# An antibody Fv against arsenate reductase

The target is arsenate reductase from Pseudonocardia, an enzyme of a family that converts arsenate to arsenite. The site spans a helix, the loop that follows it, and neighbouring strands.

Target sequence: MGSGCDDPYVDDVTIWHNPRCSKSRGALQLLTEAGVTPTVVRYLETPPTRVELEDVLRKLGTDDPRAIIRTGEKAYRERGLAEADRDTLLDALVEEPSLIERPIVQAGDRAVVGRPPEKVRELLD

Starting design: VH: EVQLVQSGAEVKKPGASVKVSCKASGYDLTFAIFHWVRQAPGQGLEWIGGIILTSGKTVYRRKFQGRVTMTADTSTSTVYMELSSLRSEDTAVYYCARYDILEGDWVWGQGTLVTVSS VL: DVQVTQSPSSLSASVGDRVTITCRSSQSLLKSSGINALSWYLHKPGKAPQLLIYEASKRASGVPDRFSGSGSGTDFTLTISSLQPEDFATYYCMQPLIMRLTFGQGTKVEIK

Predicted complex (target, then binder):
Amino acid sequence: MGSGCDDPYVDDVTIWHNPRCSKSRGALQLLTEAGVTPTVVRYLETPPTRVELEDVLRKLGTDDPRAIIRTGEKAYRERGLAEADRDTLLDALVEEPSLIERPIVQAGDRAVVGRPPEKVRELLD
Amino acid sequence: EVQLVQSGAEVKKPGASVKVSCKASGYDLTFAIFHWVRQAPGQGLEWIGGIILTSGKTVYRRKFQGRVTMTADTSTSTVYMELSSLRSEDTAVYYCARYDILEGDWVWGQGTLVTVSS
Amino acid sequence: DVQVTQSPSSLSASVGDRVTITCRSSQSLLKSSGINALSWYLHKPGKAPQLLIYEASKRASGVPDRFSGSGSGTDFTLTISSLQPEDFATYYCMQPLIMRLTFGQGTKVEIK
């Protein structure tokens, strides 16, 4: 069965969500108002795997894990991640999901970081 | 805790319309989608359509398009379903149900009996 | 449109029996997130439908351990390991993809 949805919007949308983050809440609200029912993944409770992180980077169009890292976090400095190679950065994200920038929103082969939250509209056309 | 309270039972004649209300209580309904589902005597559960509370965006089952209108009043946290051109086969218990996109949980109203008697 | 079909449409069972109900979807319900968007409901006349299982295999709050869900993609199963008197009801599978709900036709579980 192919992807033959009649809805003009992408229906298989995933948001990596932190309810305590205003940008993450804002992105979810924008998706809801557009009629999208995204899958909400609470990545702090269900951490993404290395494969899932690499998939997000591909969808973002980058190979650089720093595109999805909160570089201002204490853990980033304490782990010495400013000098770390790609593998070390990805391992750090698996071990410390609080380092993951949020929200990350995925739709098909595309993704955005919802900062500002309005960027999620790019996934909706 | 969110609760859904529906309006009372209705008796209607064929050709009339009925409007059922569903009032939600609770704190955060920002991510709520409300669905209407009915069960006619001896039949299974049948989805009628849904509405997003905050935007008023609706999706209707094709069978009901043209006869159903769903609306929302965000100031009272109430959604409505109006079914027109009633026939005897529209006799059913009509349920509203709320899905919270954030929490992924469901809450159901108590049901509203609509009787269409010829 | 996604269609879901249950089997059987009815069954007779005794208290203590193991009961299995299947649900087949016309399209895969496996989302790219790895979550299967399928729920199981119990419904008794005069009462609101009661959610039993969501995401194919997760028990809803307060639902007894005797209820379990399994399956992925297009084929799903609800199992009641030891039927209790309060379990005689009609059971429905339901899919909520794309803001459209589809219920199976129901499986009535009757006392033998």

Binder residues are labelled VH or VL, and numbering runs sequentially along each chain rather than by an antibody scheme. All structures and binding outcomes here are computational estimates, and none has been measured. Each mutant is made from, and compared with, the best design so far, initially the starting design.

## 1. VH L102Y

VH L102Y, in CDR-H3, is predicted to weaken binding and is not kept. Leucine rests against target His17 and Leu28, bridging a strand and the helix, whereas the mutant has no reliable modelled pose. A larger ring with a polar tip may fit this spot poorly.

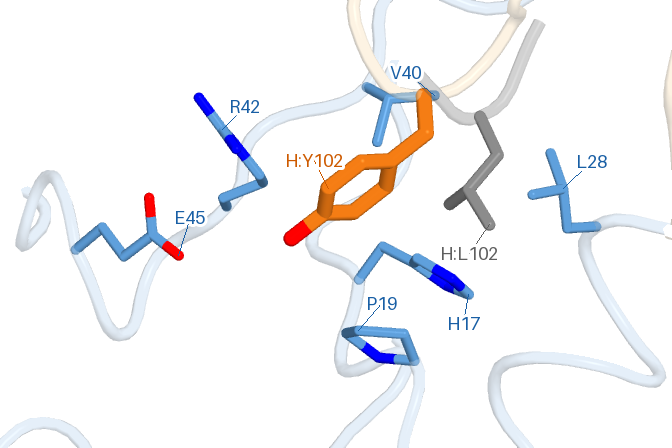
VH L102Y, with the old side chain in gray, the new one in orange, and target residues including His17 and Leu28 in blue. These views use one predicted model apiece and draw its polar contacts as dashes; only those that persist from model to model count as bonds in the text.

## 2. VL K31T

The predicted effect of VL K31T, in CDR-L1, is negative, so lysine stays. It forms a hydrogen bond with target Thr39, on a strand. Threonine can also form hydrogen bonds but may be too short to reach, although its placement is uncertain.

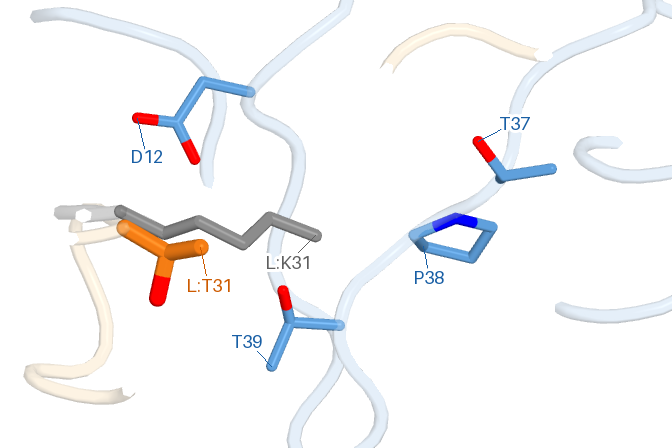
VL K31T laid onto the earlier design's pose, near target Asp12 and Thr39.

## 3. VL K31V

VL K31V is also predicted to be harmful and is dropped. The mutant cannot be placed with confidence, but a valine side chain has no way to replace the hydrogen bond to target Thr39. Both short, branched replacements fare worse, suggesting that lysine's reach or charge matters.

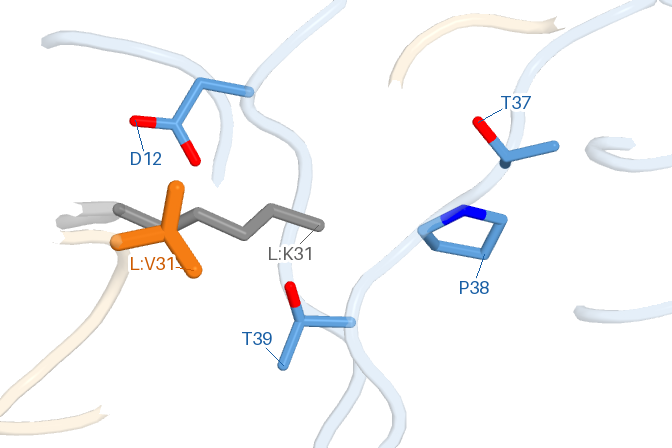
VL K31V laid onto the earlier design's pose, near target Asp12 and Thr39.

## 4. VL S32K

VL S32K, next along CDR-L1, is predicted to be damaging, and serine is retained. Serine hydrogen-bonds to target Asp12 through both backbone and side-chain interactions. Lysine offers a complementary charge, yet yields no dependable pose, so close hydrogen-bond geometry probably counts for more here.

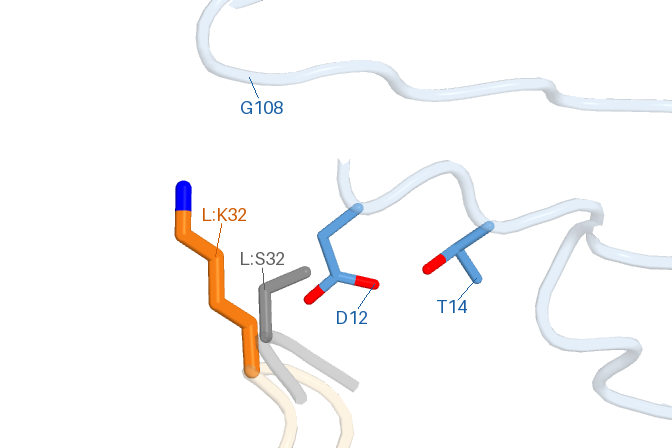
VL S32K beside target Asp12, Thr14 and Gly108.

## 5. VH T30I

Predicted binding weakens with VH T30I, in CDR-H1, and the edit is set aside. Threonine lies against Gln29 on the target helix. Isoleucine's contacts are uncertain, but a larger, wholly nonpolar group may be a poorer neighbour for the glutamine amide.

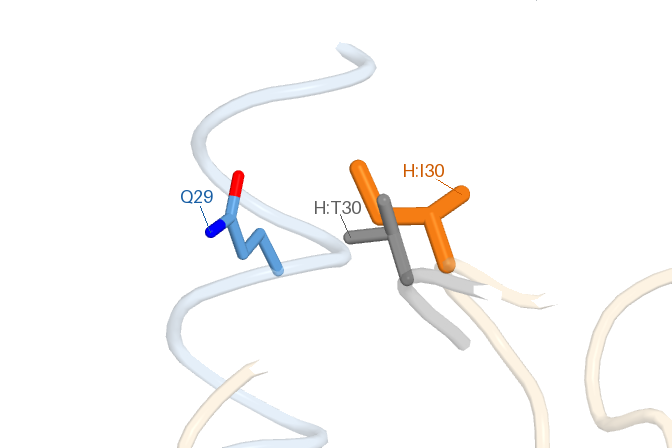
VH T30I beside target Gln29.

## 6. VH I101Y

VH I101Y, in CDR-H3, is predicted to be harmful and is not carried forward. Isoleucine nestles against target Thr32, Thr37 and Pro38, where the helix meets the following loop. No convincing pose emerges with tyrosine, whose ring may be too bulky for this corner.

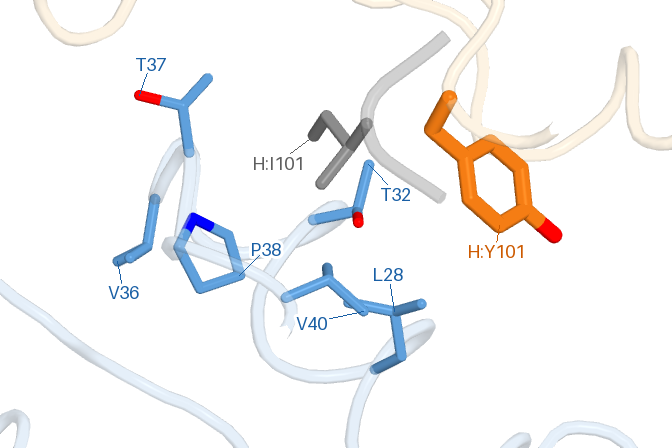
VH I101Y laid onto the earlier design's pose, near target Thr32, Thr37 and Pro38.

## 7. VH E103D

VH E103D, also in CDR-H3, has a negative predicted effect, so glutamate remains. It forms a salt bridge with Arg42 on a target strand. Aspartate keeps the charge but is one methylene shorter, and the mutant's pose is unresolved. The pairing seems to need reach as well as charge.

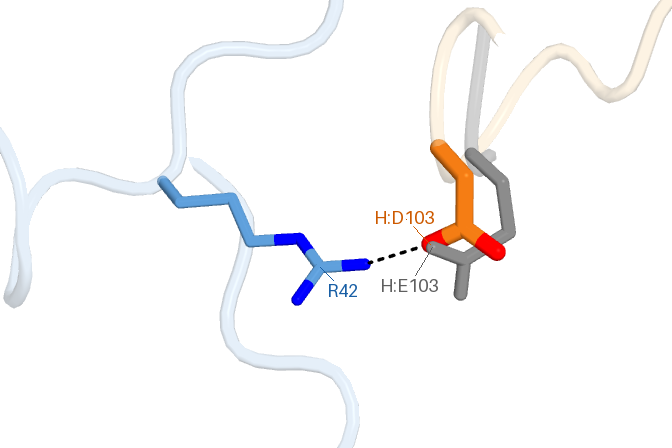
VH E103D beside target Arg42.

## 8. VH I101L

VH I101L is predicted to be tolerated, ranking about level with the best design so far. Leucine touches target Thr32, Thr37 and Pro38 just as isoleucine does, although neighbouring VH Leu102 loses contact with target Leu28. Moving the branch at constant volume brings no evident gain, and isoleucine stays.

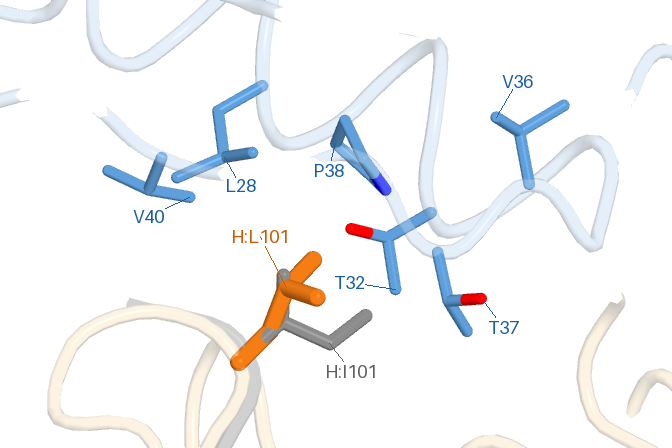
VH I101L among target Leu28, Thr32, Thr37 and Pro38.

## 9. VH F31T

VH F31T, in CDR-H1, is predicted to weaken binding and is discarded. Phenylalanine covers Leu28 and Gln29 on the target helix. The mutant has no well-defined pose, and threonine probably offers too little nonpolar surface to replace the ring.

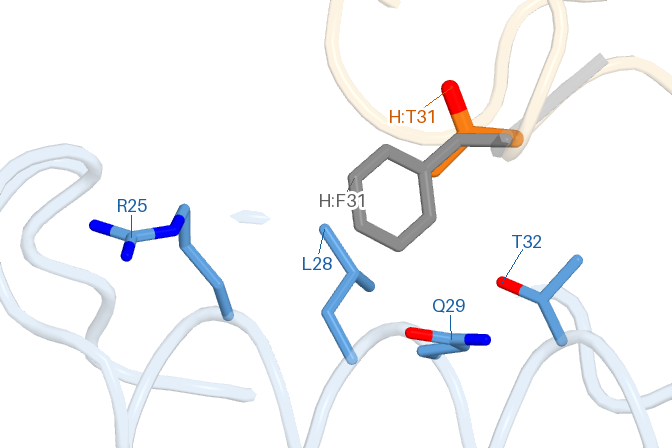
VH F31T beside target Arg25, Leu28, Gln29 and Thr32.

## 10. VH F31G

The prediction for VH F31G is likewise negative, and phenylalanine is kept. Glycine removes the side chain that meets target Leu28 and Gln29, and the modelled complex becomes uncertain. Lost packing is again a plausible cause, perhaps compounded by a more flexible loop.

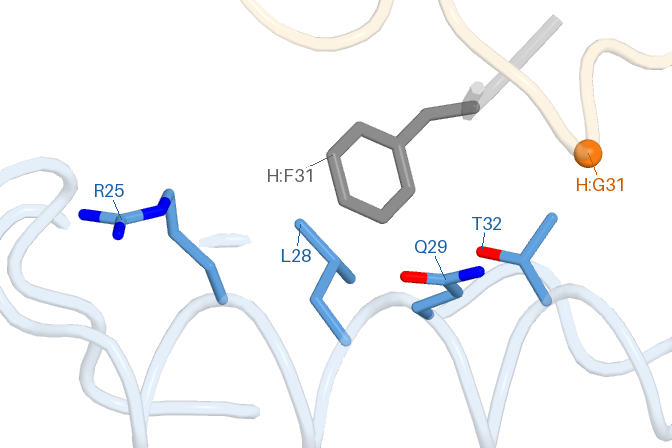
VH F31G laid onto the earlier design's pose, near target Leu28 and Gln29.

## 11. VH I52V

VH I52V, in CDR-H2, is predicted to be advantageous, and this mutant becomes the best design so far. Both side chains sit against target Thr32, so the contacts alone do not explain the gain. Valine keeps the branched, nonpolar shape with one carbon fewer and may fit the helix more comfortably.

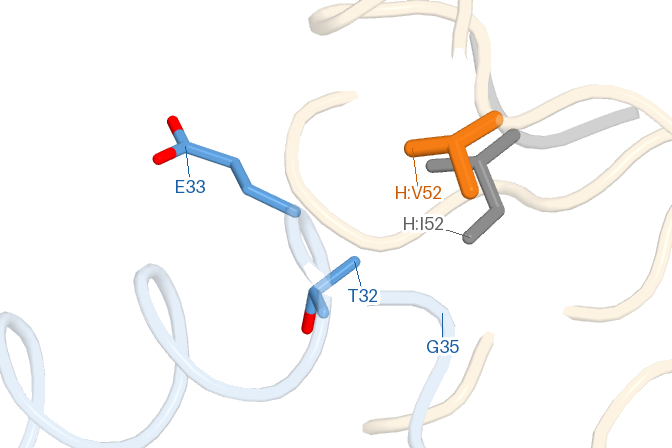
VH I52V beside target Thr32, Glu33 and Gly35.

## 12. VH S55Q

VH S55Q, also in CDR-H2, is predicted to be highly damaging and is dropped. In the best design so far, serine touches target Glu33 and hydrogen-bonds to its backbone near the helix end. Glutamine cannot be positioned reliably and may be too long for so close an approach.

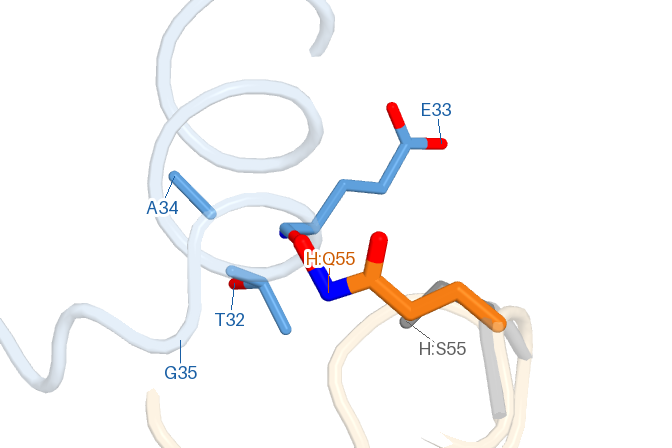
VH S55Q beside target Thr32, Glu33, Ala34 and Gly35.

## 13. VH V52S

Predicted binding weakens greatly with VH V52S, so valine remains. Its packing against target Thr32 gives way to an uncertain pose. Since valine outranks both isoleucine and serine, the position appears to favor a side chain that is compact but still nonpolar.

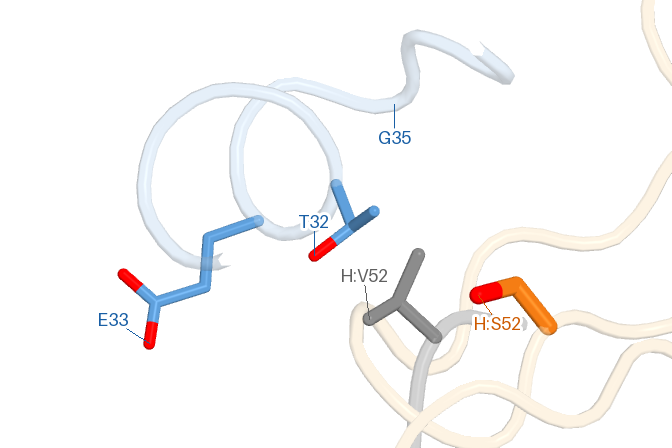
VH V52S beside target Thr32, Glu33 and Gly35.

## 14. VH D28T

VH D28T, in CDR-H1, has a strongly negative predicted effect and is not kept. Aspartate makes no consistent contact with the target, and the mutant lacks a trustworthy pose, so contacts leave the result unexplained. An indirect effect on loop shape or charge balance is possible.

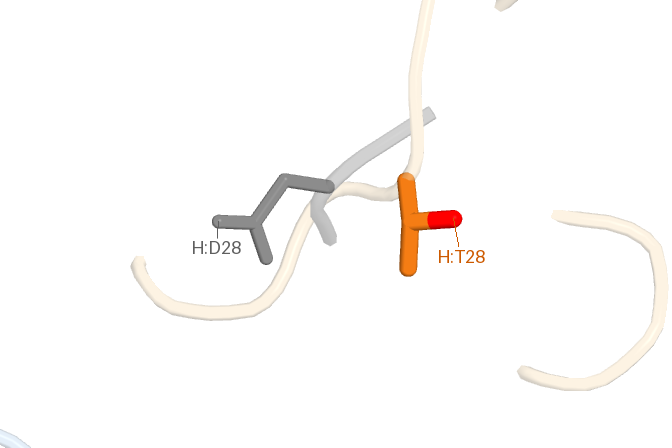
VH D28T, with no target residue close enough to be drawn.

## 15. VH F31Q

VH F31Q is predicted to be very harmful, and phenylalanine again stays. The ring's contacts with target Leu28 and Gln29 have no reliable counterpart in the mutant. Glutamine is longer than threonine but polar and flexible, and all the replacements point to a need for a broad hydrophobic face.

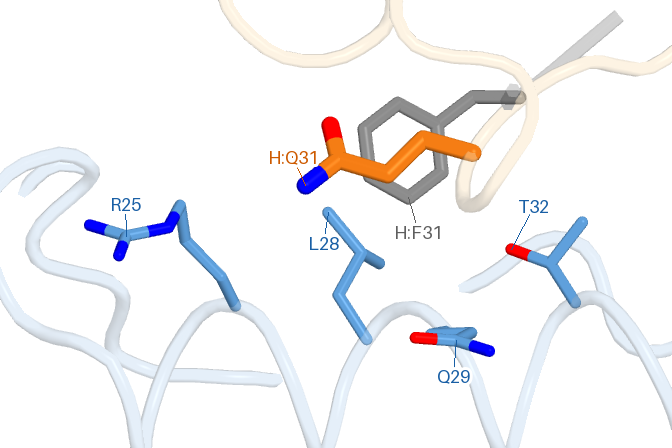
VH F31Q beside target Arg25, Leu28, Gln29 and Thr32.

## 16. VH I101V

VH I101V is predicted to strengthen binding greatly and is carried forward with VH I52V. Valine preserves the contacts with target Thr32, Thr37 and Pro38 and adds target Leu28, while VH Tyr99 now meets target Thr37. With tyrosine worse and leucine level at position 101, a reasonable inference is that the smaller side chain lets CDR-H3 settle closer.

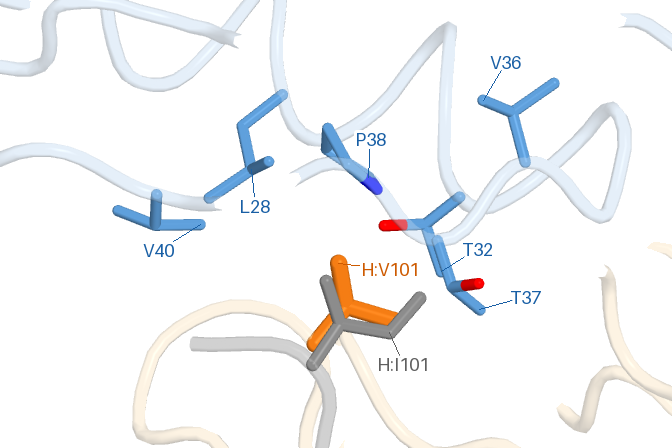
VH I101V among target Leu28, Thr32, Thr37 and Pro38.

## 17. VL I98G

VL I98G, in CDR-L3, is predicted to be helpful and is kept. Isoleucine leans on target Tyr9 and Asp11, whereas glycine makes a backbone hydrogen bond to target Thr37. Removing the side chain may give the main chain the room or flexibility to reach that partner.

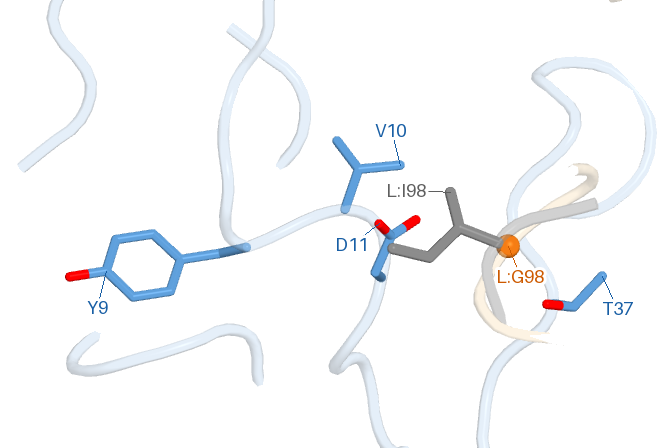
VL I98G with target Tyr9, Asp11 and Thr37.

## What the target favors

The best design overall carries VH I52V + VH I101V + VL I98G. It is predicted to bind far better than the starting design, and its interface is modelled with confidence.

Final design: VH: EVQLVQSGAEVKKPGASVKVSCKASGYDLTFAIFHWVRQAPGQGLEWIGGIVLTSGKTVYRRKFQGRVTMTADTSTSTVYMELSSLRSEDTAVYYCARYDVLEGDWVWGQGTLVTVSS VL: DVQVTQSPSSLSASVGDRVTITCRSSQSLLKSSGINALSWYLHKPGKAPQLLIYEASKRASGVPDRFSGSGSGTDFTLTISSLQPEDFATYYCMQPLGMRLTFGQGTKVEIK

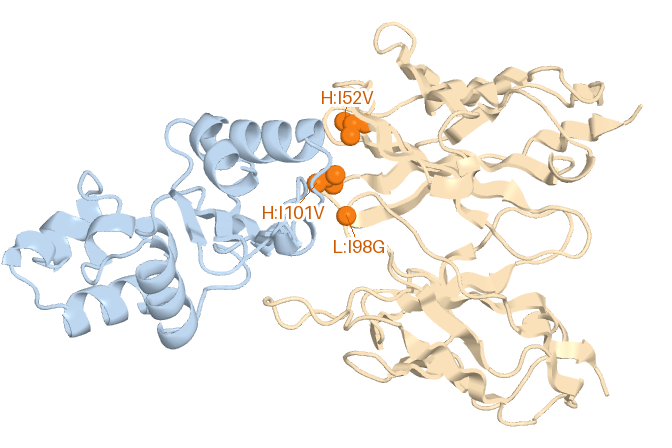
The whole final complex, with the target pale blue, the binder pale orange, and side chains that differ from the start as orange spheres.

Along the target helix and the following loop, the predictions favor nonpolar side chains of well-matched size. These are an aromatic ring at VH 31 over target Arg25, Leu28 and Gln29, leucine at VH 102 against target Leu28, and compact valines at VH 52 and 101 around target Thr32.

Around this patch, they favor polar groups with suitable reach. Long side chains link VH Glu103 to target Arg42 and VL Lys31 to target Thr39. Small residues make the close hydrogen bonds: VL Ser32 to target Asp12, VH Ser55 to the backbone of target Glu33, and the backbone of VL Gly98 to target Thr37.

The predictions argue against adding bulk at VH 30, 55, 101 and 102 or VL 32, shortening VH Glu103 or VL Lys31, and giving up nonpolar surface for polar groups at VH 31 and 52. They also favor keeping VH Asp28, even though it has no steady contact with the target.